Researcher: This site on a type II toxin-antitoxin RelE/ParE family toxin mixes hydrophobic side chains and exposed backbone with lysines and arginines. How does an antibody Fv cover the greasy parts while accommodating those charges?

Target: MTGPRKVVILQSAKSDYRRIKNDVTQKFGAETWLEINQEWKVKLNKLAVNPELGSNISELDGTGWTGFKRYQHKNAYVVYLSTDALLTVYMFIPSMRDFRRHLMDRLLAA

Starting Fv: VH: EVQLVESGGGLVQPGGSLRLSCAASGFDPDEPNIHWVRQAPGKGLEWVASIWDFIGFTYYADSVKGRFTISADTSKNTAYLQMNSLRAEDTAVYYCARNRGPGLFFLAYWGQGTLVTVSS VL: DIQMTQSPSSLSASVGDRVTITCRASQSISGSLAWYQQKPGKAPKLLIYSASNLQSGVPSRFSGSRSGTDFTLTISSLQPEDFATYYCQQTFRYPYTFGQGTKVEIK

Folding the sequences together gives this model.
Amino acid sequence: MTGPRKVVILQSAKSDYRRIKNDVTQKFGAETWLEINQEWKVKLNKLAVNPELGSNISELDGTGWTGFKRYQHKNAYVVYLSTDALLTVYMFIPSMRDFRRHLMDRLLAA
Amino acid sequence: EVQLVESGGGLVQPGGSLRLSCAASGFDPDEPNIHWVRQAPGKGLEWVASIWDFIGFTYYADSVKGRFTISADTSKNTAYLQMNSLRAEDTAVYYCARNRGPGLFFLAYWGQGTLVTVSS
Amino acid sequence: DIQMTQSPSSLSASVGDRVTITCRASQSISGSLAWYQQKPGKAPKLLIYSASNLQSGVPSRFSGSRSGTDFTLTISSLQPEDFATYYCQQTFRYPYTFGQGTKVEIK
């Protein structure tokens, strides 16, 4: 049995996470954020062991952007891609937002 | 210039505790990518613990899991290794190290090491 | 856990010799392998990363190669400063295990 993949968080995903942190902290306080941050650590580690826990993203069907998965926890989706060595986090999308629009704005804009 | 400086080693009795520090400079303070590697006298290298990436994931060798805790204070650019329930086999030089770059676990930067001796 | 088996455990060589050290992974690790040099009383120094890439400041006489799960560190012409202990480390999956080391001694 092998351990978890390395988790790599892209700069755009770090920016997403900081926005979520700031929003949660302002609305619910720092203690609530610490709890949510710990929960995300647990969930991302589970994905690093088993990336198949996430769901396929039907919005990407036929686009050539293959292998991406999403996983929802609390108020956000994480969008990621895995290899045997890495779990790469591309974005966090607030789950109260139009997922399709935000995803397409981020991945397909050129 | 990249620099890593360990401190906090010393002599401690079995069952005791020590806290090691790793002061780092020349790195992005938002990424607590610090790793502890130890070397018992006359022996090889053993990876001990890592605090990894932006969110601060922590990983431990089975030999220290539950007894050691790695943490970071990014405002001080310092990582810590809290060592509890120390055993004779924890006697080693403890190095802190840092990866070559984001997403790359290849230990390009090393401190000079700090000696921990666990003895009656 | 992924076991890393180094061979030989030690070797004796003369200045100018070609030296070869091998490291075998117990399973596929792709190319996620590093080589380190350590001199007595000093911290390890990264020589090779990603199996074959030379770290900045390391002399070109050092090279790394991979064949499946077998990895090789080569020193093409041994110099006096190369007498040291060498370690491989896999960085594919936690725990990031080291080989047991190879001591290179003056003949």

Modeller: Every structure and effect here is a prediction, with no binding measurements behind it. Numbering is sequential along each chain; antibody residues carry HC or LC, and unprefixed residues are the target's. Initially, HC CDR-H2 covers V7, I9 and neighbouring helical residues, while LC CDR-L3 follows the target's N-terminus. Each mutant is compared with the template, the best design so far.

Researcher: What do HC G56A in CDR-H2 and HC F105Y in CDR-H3 do?

Modeller: Predicted binding is reduced. HC A56 keeps the backbone hydrogen bond to K41 and HC Y105 lies more fully against K6, but HC W52 loses its hydrogen bond to the V7 backbone, perhaps outweighing that gain.

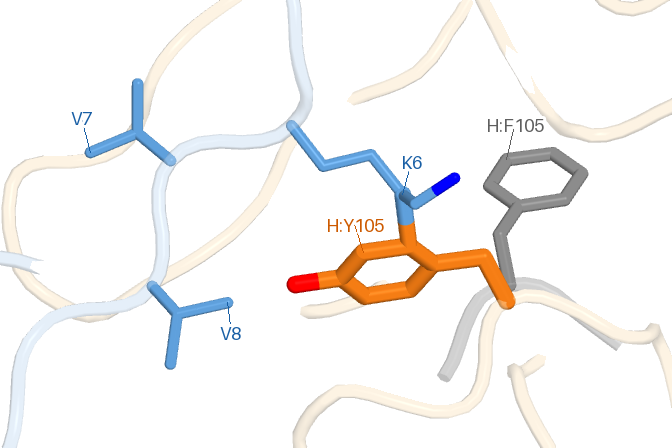
HC F105Y near K6, V7 and V8, with the old side chain gray, the new one orange and target residues blue. In every panel, a dashed line is a polar contact in that particular model; a bond that most other predictions lack is treated as absent in the text.

Researcher: And HC D28N in CDR-H1, HC P102V in CDR-H3 and LC Y96W in CDR-L3?

Modeller: They are predicted to impair binding severely. Only LC Y96 has a steady contact beforehand, against K6, but the mutant cannot be placed reliably, so the cause is unclear.

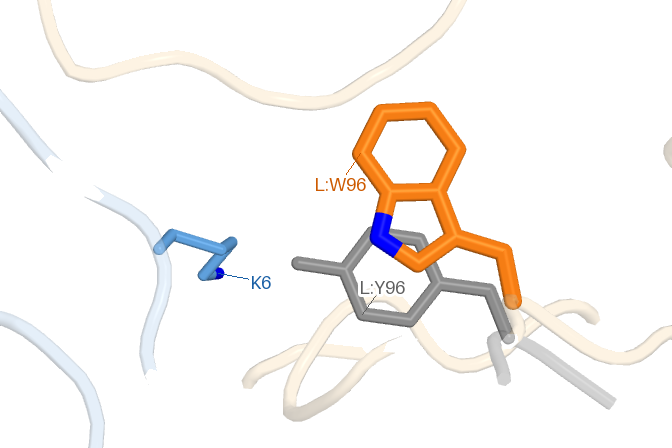
LC Y96W beside K6.

Researcher: What about HC D30E in CDR-H1, HC G56L and LC F92I in CDR-L3?

Modeller: Predicted binding is reduced. The longer HC E30 forms a salt bridge with R18, and LC I92 adds M1 to its contacts with D84 and A85. However, HC L56 gives up the hydrogen bond to K41, and LC Y94 loses its backbone pairing with G3. Those losses may dominate.

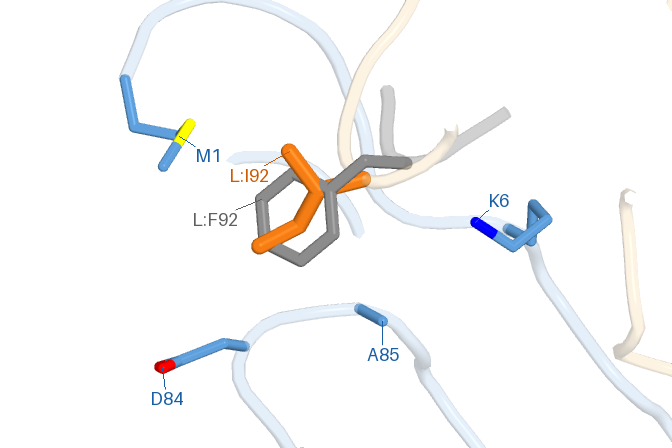
LC F92I with M1, K6, D84 and A85.

Researcher: Suppose we combine HC F54Y and HC Y59Q in CDR-H2 with LC R93K in CDR-L3.

Modeller: Predicted binding is greatly reduced, and no dependable pose emerges. In the template, HC F54 rests on K14, Y17 and R18, HC Y59 hydrogen-bonds to N45, and LC R93 bonds to T2 and the G3 and D84 backbones. Even lysine, which keeps the charge, cannot copy arginine's bonding geometry, though any of these mutations could be responsible.

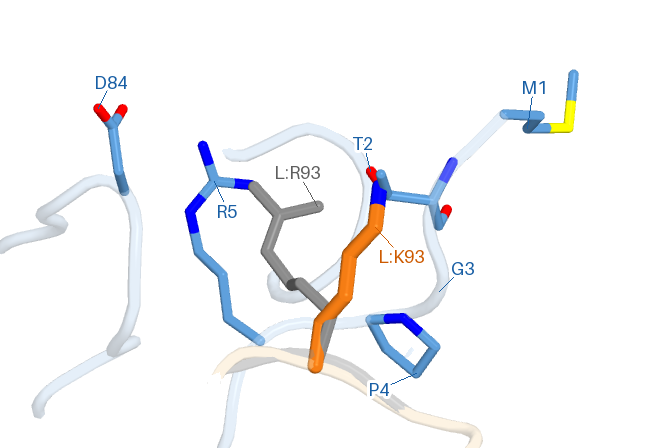
LC R93K, overlaid on the template's pose, near T2, G3, R5 and D84.

Researcher: How does HC P29I in CDR-H1 fare?

Modeller: It is predicted to impair binding. Neither residue steadily touches the target, and added packing on K14 and K6 elsewhere doesn't explain the decline. Proline may help shape the loop.

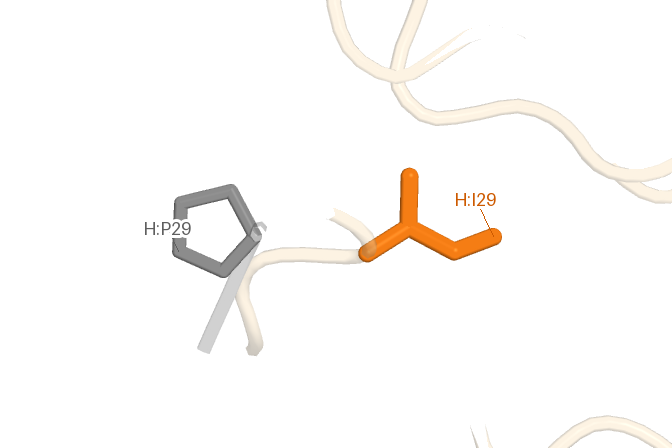
HC P29I, with no target residue close enough to draw.

Researcher: What about HC W52I with HC F57L, both in CDR-H2?

Modeller: Predicted binding is improved, and this pair enters the template. HC I52 gives up tryptophan's K6 packing and V7 hydrogen bond, while HC L57 keeps V7 and K41 but leaves I9 and L44. Meanwhile, HC D53 gains packing on I9 and a salt bridge with K14. Smaller side chains may let the loop settle better.

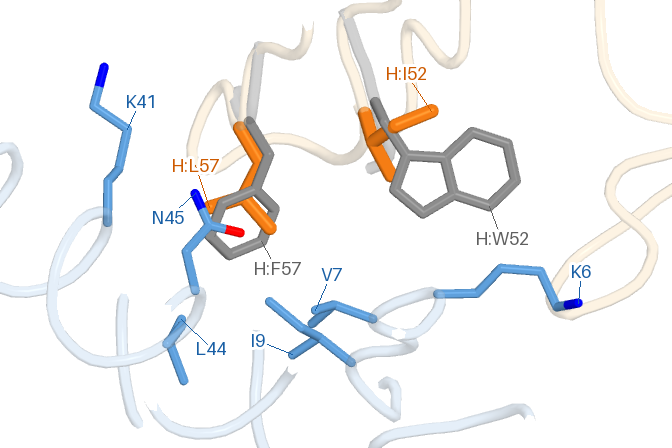
HC W52I and HC F57L near K6, V7, I9, K41 and L44.

Researcher: And HC I55V with HC L57G in that loop?

Modeller: They are predicted to impair binding sharply, leaving the pose uncertain. HC I55 ordinarily covers I9, Y17 and K41, and HC L57 covers V7 and K41. Trimming both probably removes too much hydrophobic surface.

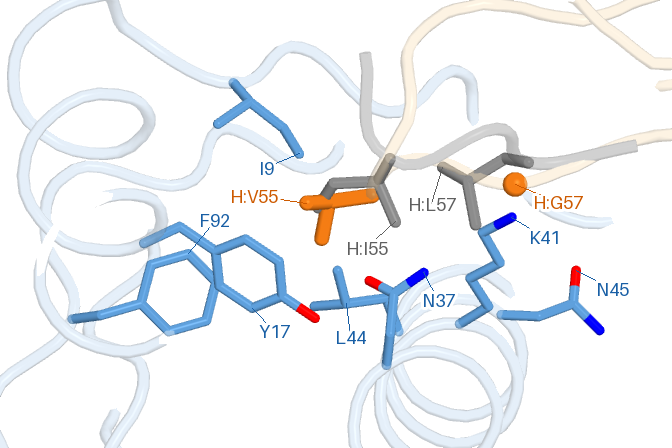
HC I55V and HC L57G near I9, Y17, N37 and K41.

Researcher: What does LC R93D do alone?

Modeller: Predicted binding is greatly reduced, with no trustworthy placement. The arginine sits near the like-charged R5, yet it packs along T2, G3 and R5 and hydrogen-bonds to the G3 and D84 backbones. Short aspartate cannot donate those bonds, which apparently matters more than relieving repulsion.

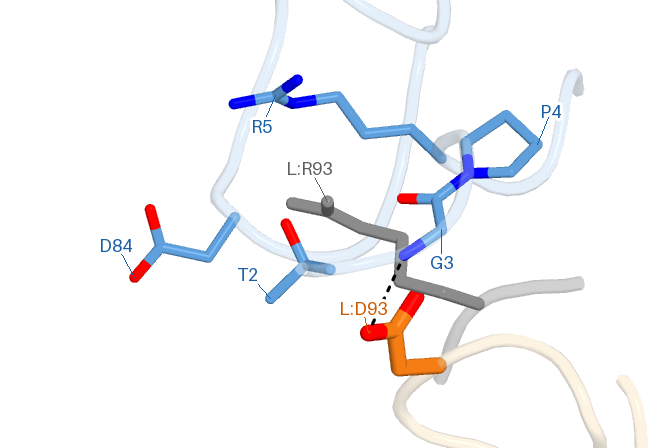
LC R93D near T2, G3, R5 and D84.

Researcher: Consider HC E31D in CDR-H1 with LC T91Y and LC Y96W in CDR-L3.

Modeller: This mutant is predicted to improve binding and becomes the template. HC D31 keeps the K14 salt bridge, LC Y91 keeps the backbone bond to K6, and LC W96 packs against K6, which the tyrosine by now only grazes. LC F92 and LC Y94 gain backbone hydrogen bonds to K6 and P4 respectively, and HC F105 reaches V8. A snugger fit around K6 is plausible, but the credit cannot be divided.

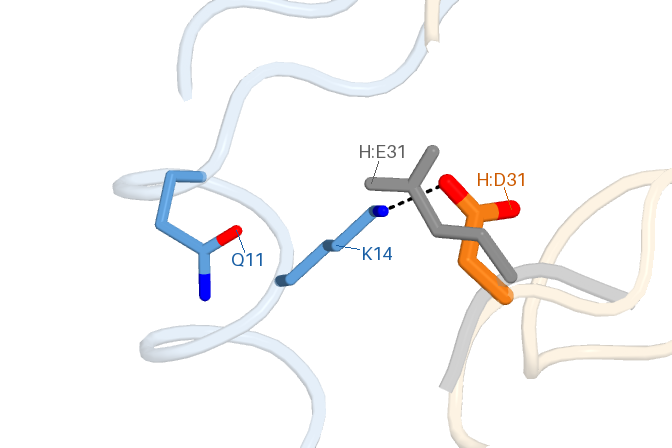
HC E31D beside Q11 and K14.

Researcher: What about HC N33D in CDR-H1?

Modeller: Predicted binding is reduced. Neither side chain holds a target contact, so the interface offers no explanation.

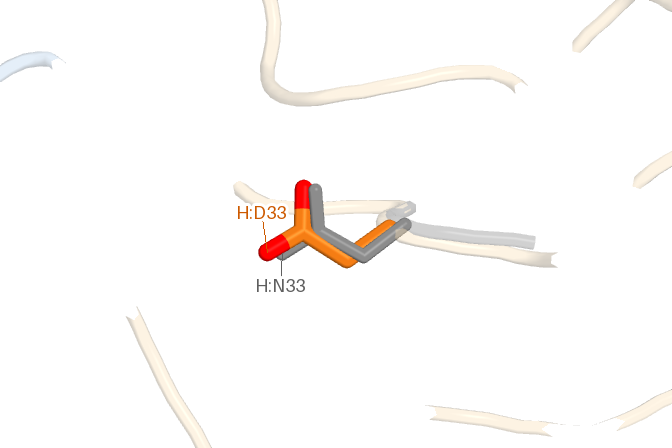
HC N33D, with no target residue within drawing range.

Researcher: And HC N99Q in CDR-H3?

Modeller: Predicted binding is essentially unchanged, so the template stays. Neither amide engages the target, although LC F92 loses its bond to K6 and LC R93 its packing on G3.

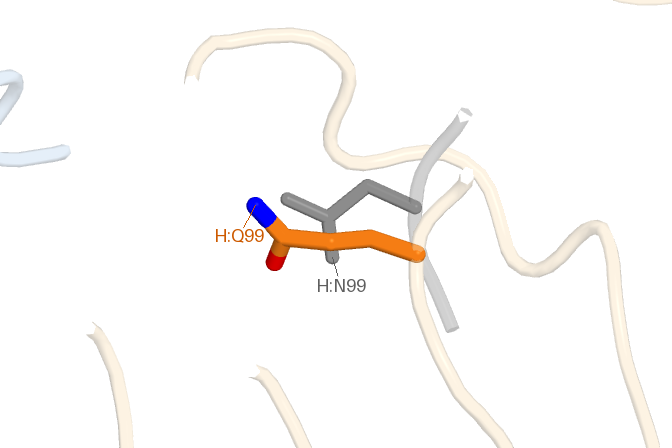
HC N99Q, with no target residue nearby.

Researcher: How about HC L57F, LC S32D in CDR-L1 and LC Y94L in CDR-L3?

Modeller: Together they are predicted to impair binding heavily, and the pose is unresolved. LC S32 only brushes K6, whereas HC L57 covers V7 and K41, and LC Y94 covers P4 and K6. The starting design accommodates HC F57, so losing the tyrosine ring is a suspect, though unproven.

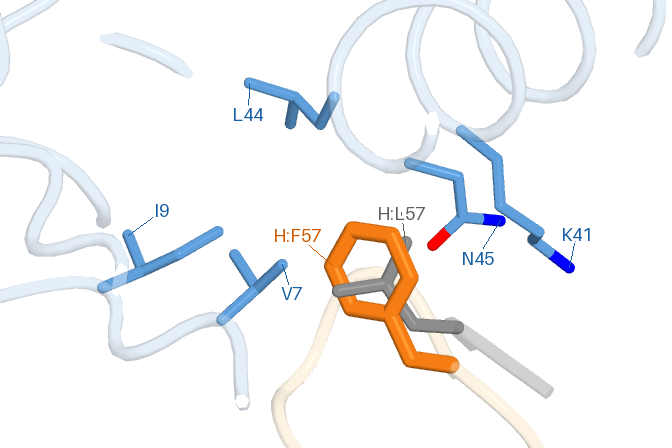
HC L57F among V7, I9, K41, L44 and N45.

Researcher: What follows from HC D53F, HC F105W and LC S32G?

Modeller: Predicted binding is about the same. HC F53 loses aspartate's contact with I9, HC W105 covers K6 and V8 as phenylalanine does, and LC G32 drops a marginal K6 contact. New packing by HC I52 on V7 and HC F54 on I9 may compensate.

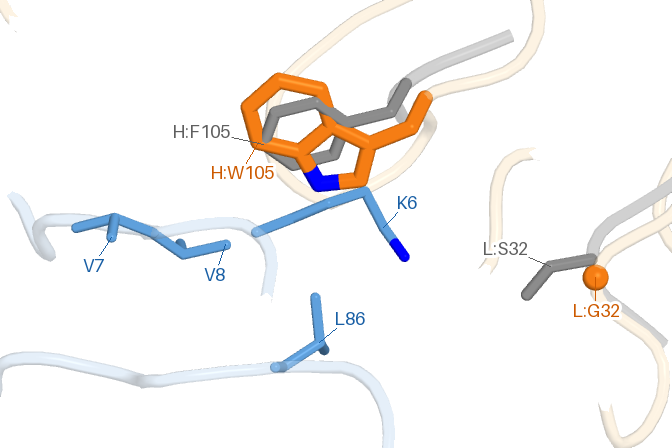
HC F105W and LC S32G near K6, V8 and L86.

Researcher: And HC I55M?

Modeller: It leaves predicted binding effectively unchanged. Flexible methionine keeps I9 and Y17 and reaches W40, K41 and L44, but the backbone bond to N37 disappears, perhaps an even trade. Isoleucine stays.

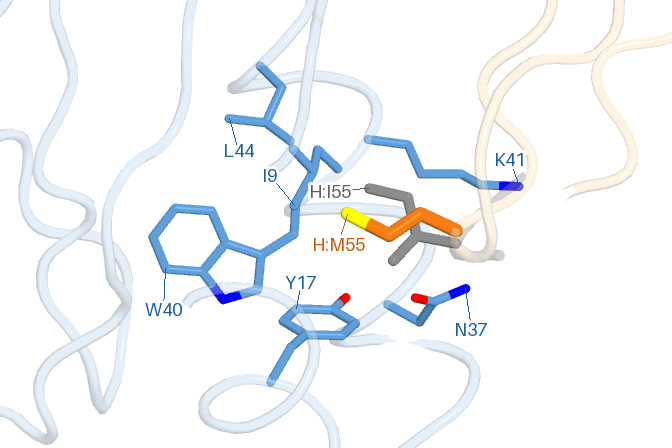
HC I55M with I9, Y17, N37, W40, K41 and L44.

Researcher: What does LC S32D do by itself?

Modeller: Predicted binding is improved, and it joins the template. A glancing serine contact becomes a salt bridge with K6, probably complementing the aromatic rings around that lysine. The earlier mutant containing it therefore likely suffers from its other mutations or their combination.

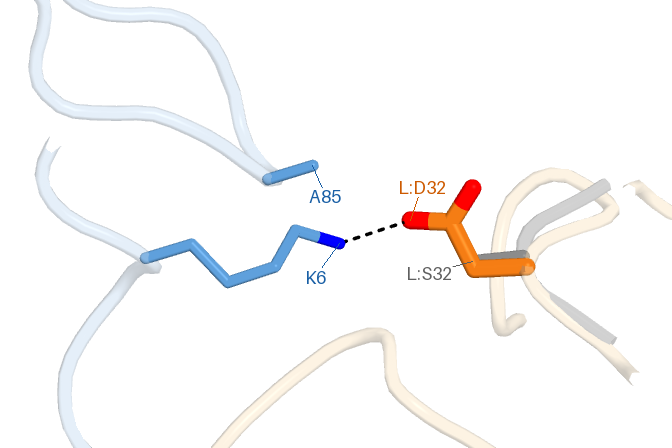
LC S32D beside K6 and A85.

Researcher: And HC P102V by itself?

Modeller: Predicted binding is roughly unchanged, so proline remains. Valine skims V8, I9 and K14, where proline makes no steady contact, apparently too lightly to matter.

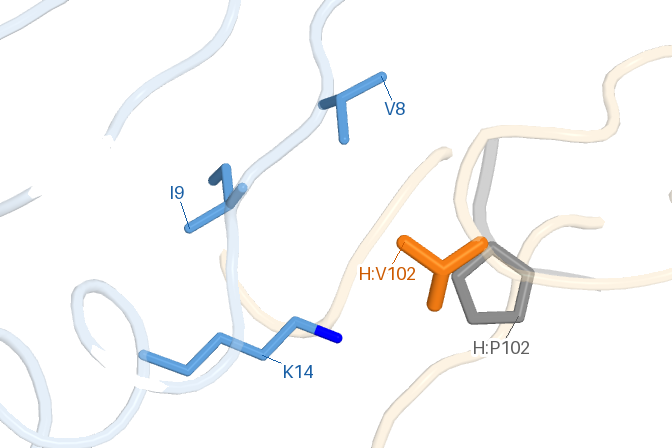
HC P102V near V8, I9 and K14.

Researcher: What about HC I52W with LC D32S?

Modeller: Predicted binding is markedly reduced. HC W52 regains its hydrogen bond to the V7 backbone, but K6 loses both the salt bridge and the packing from LC W96. The drop exceeds the earlier gain from LC S32D, suggesting that the bulky HC W52 also fits poorly here.

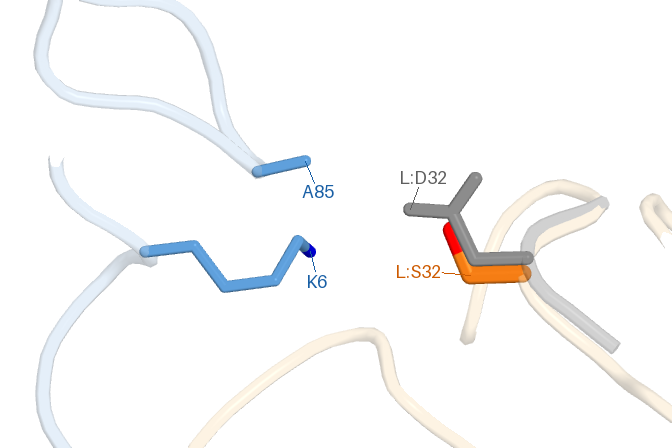
LC D32S beside K6 and A85.

Researcher: And HC D30V, HC L57P and LC F92R?

Modeller: These are predicted to impair binding substantially. HC V30 grazes R18 as aspartate does, and LC R92 gains a salt bridge with D84. HC P57 exchanges K41 for L44 and N45, while HC F54 leaves K14, HC I55 loses its N37 bond and HC Y59 its N45 bond. Proline may distort CDR-H2.

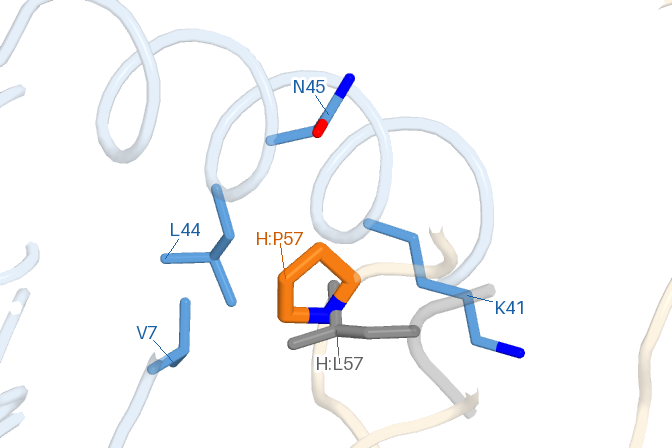
HC L57P near V7, K41, L44 and N45.

Researcher: Which design is best overall?

Modeller: The template carrying HC E31D, W52I and F57L with LC S32D, T91Y and Y96W. Its predicted binding is greatly improved over the start, and its modelled interface is confident.

Final Fv: VH: EVQLVESGGGLVQPGGSLRLSCAASGFDPDDPNIHWVRQAPGKGLEWVASIIDFIGLTYYADSVKGRFTISADTSKNTAYLQMNSLRAEDTAVYYCARNRGPGLFFLAYWGQGTLVTVSS VL: DIQMTQSPSSLSASVGDRVTITCRASQSISGDLAWYQQKPGKAPKLLIYSASNLQSGVPSRFSGSRSGTDFTLTISSLQPEDFATYYCQQYFRYPWTFGQGTKVEIK

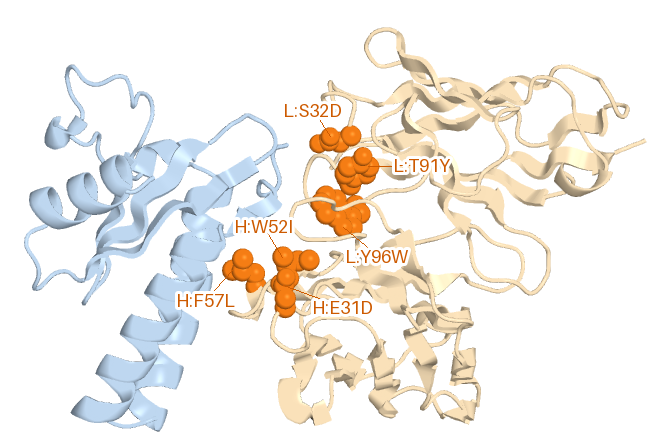
The final complex, with the target pale blue, the antibody pale orange and side chains differing from the start as orange spheres.

Researcher: So what does this target want?

Modeller: The predictions favor carboxylates that reach its lysines: LC D32 for K6, and HC D31 and HC D53 for K14. Aromatic LC Y94, LC W96 and HC F105 flank K6, while HC F54 and HC Y59 lie against the helices. Medium aliphatic side chains suit HC 52, 55 and 57 along V7 and I9, with methionine tolerated at HC 55. LC 93 favors arginine, presumably for its reach to the target backbone.

They disfavor aspartate at LC 93 or HC 33 and isoleucine at HC 29. On the weaker evidence of combined mutations, they also argue against enlarging HC G56, restoring HC W52, or putting glycine or proline at HC 57.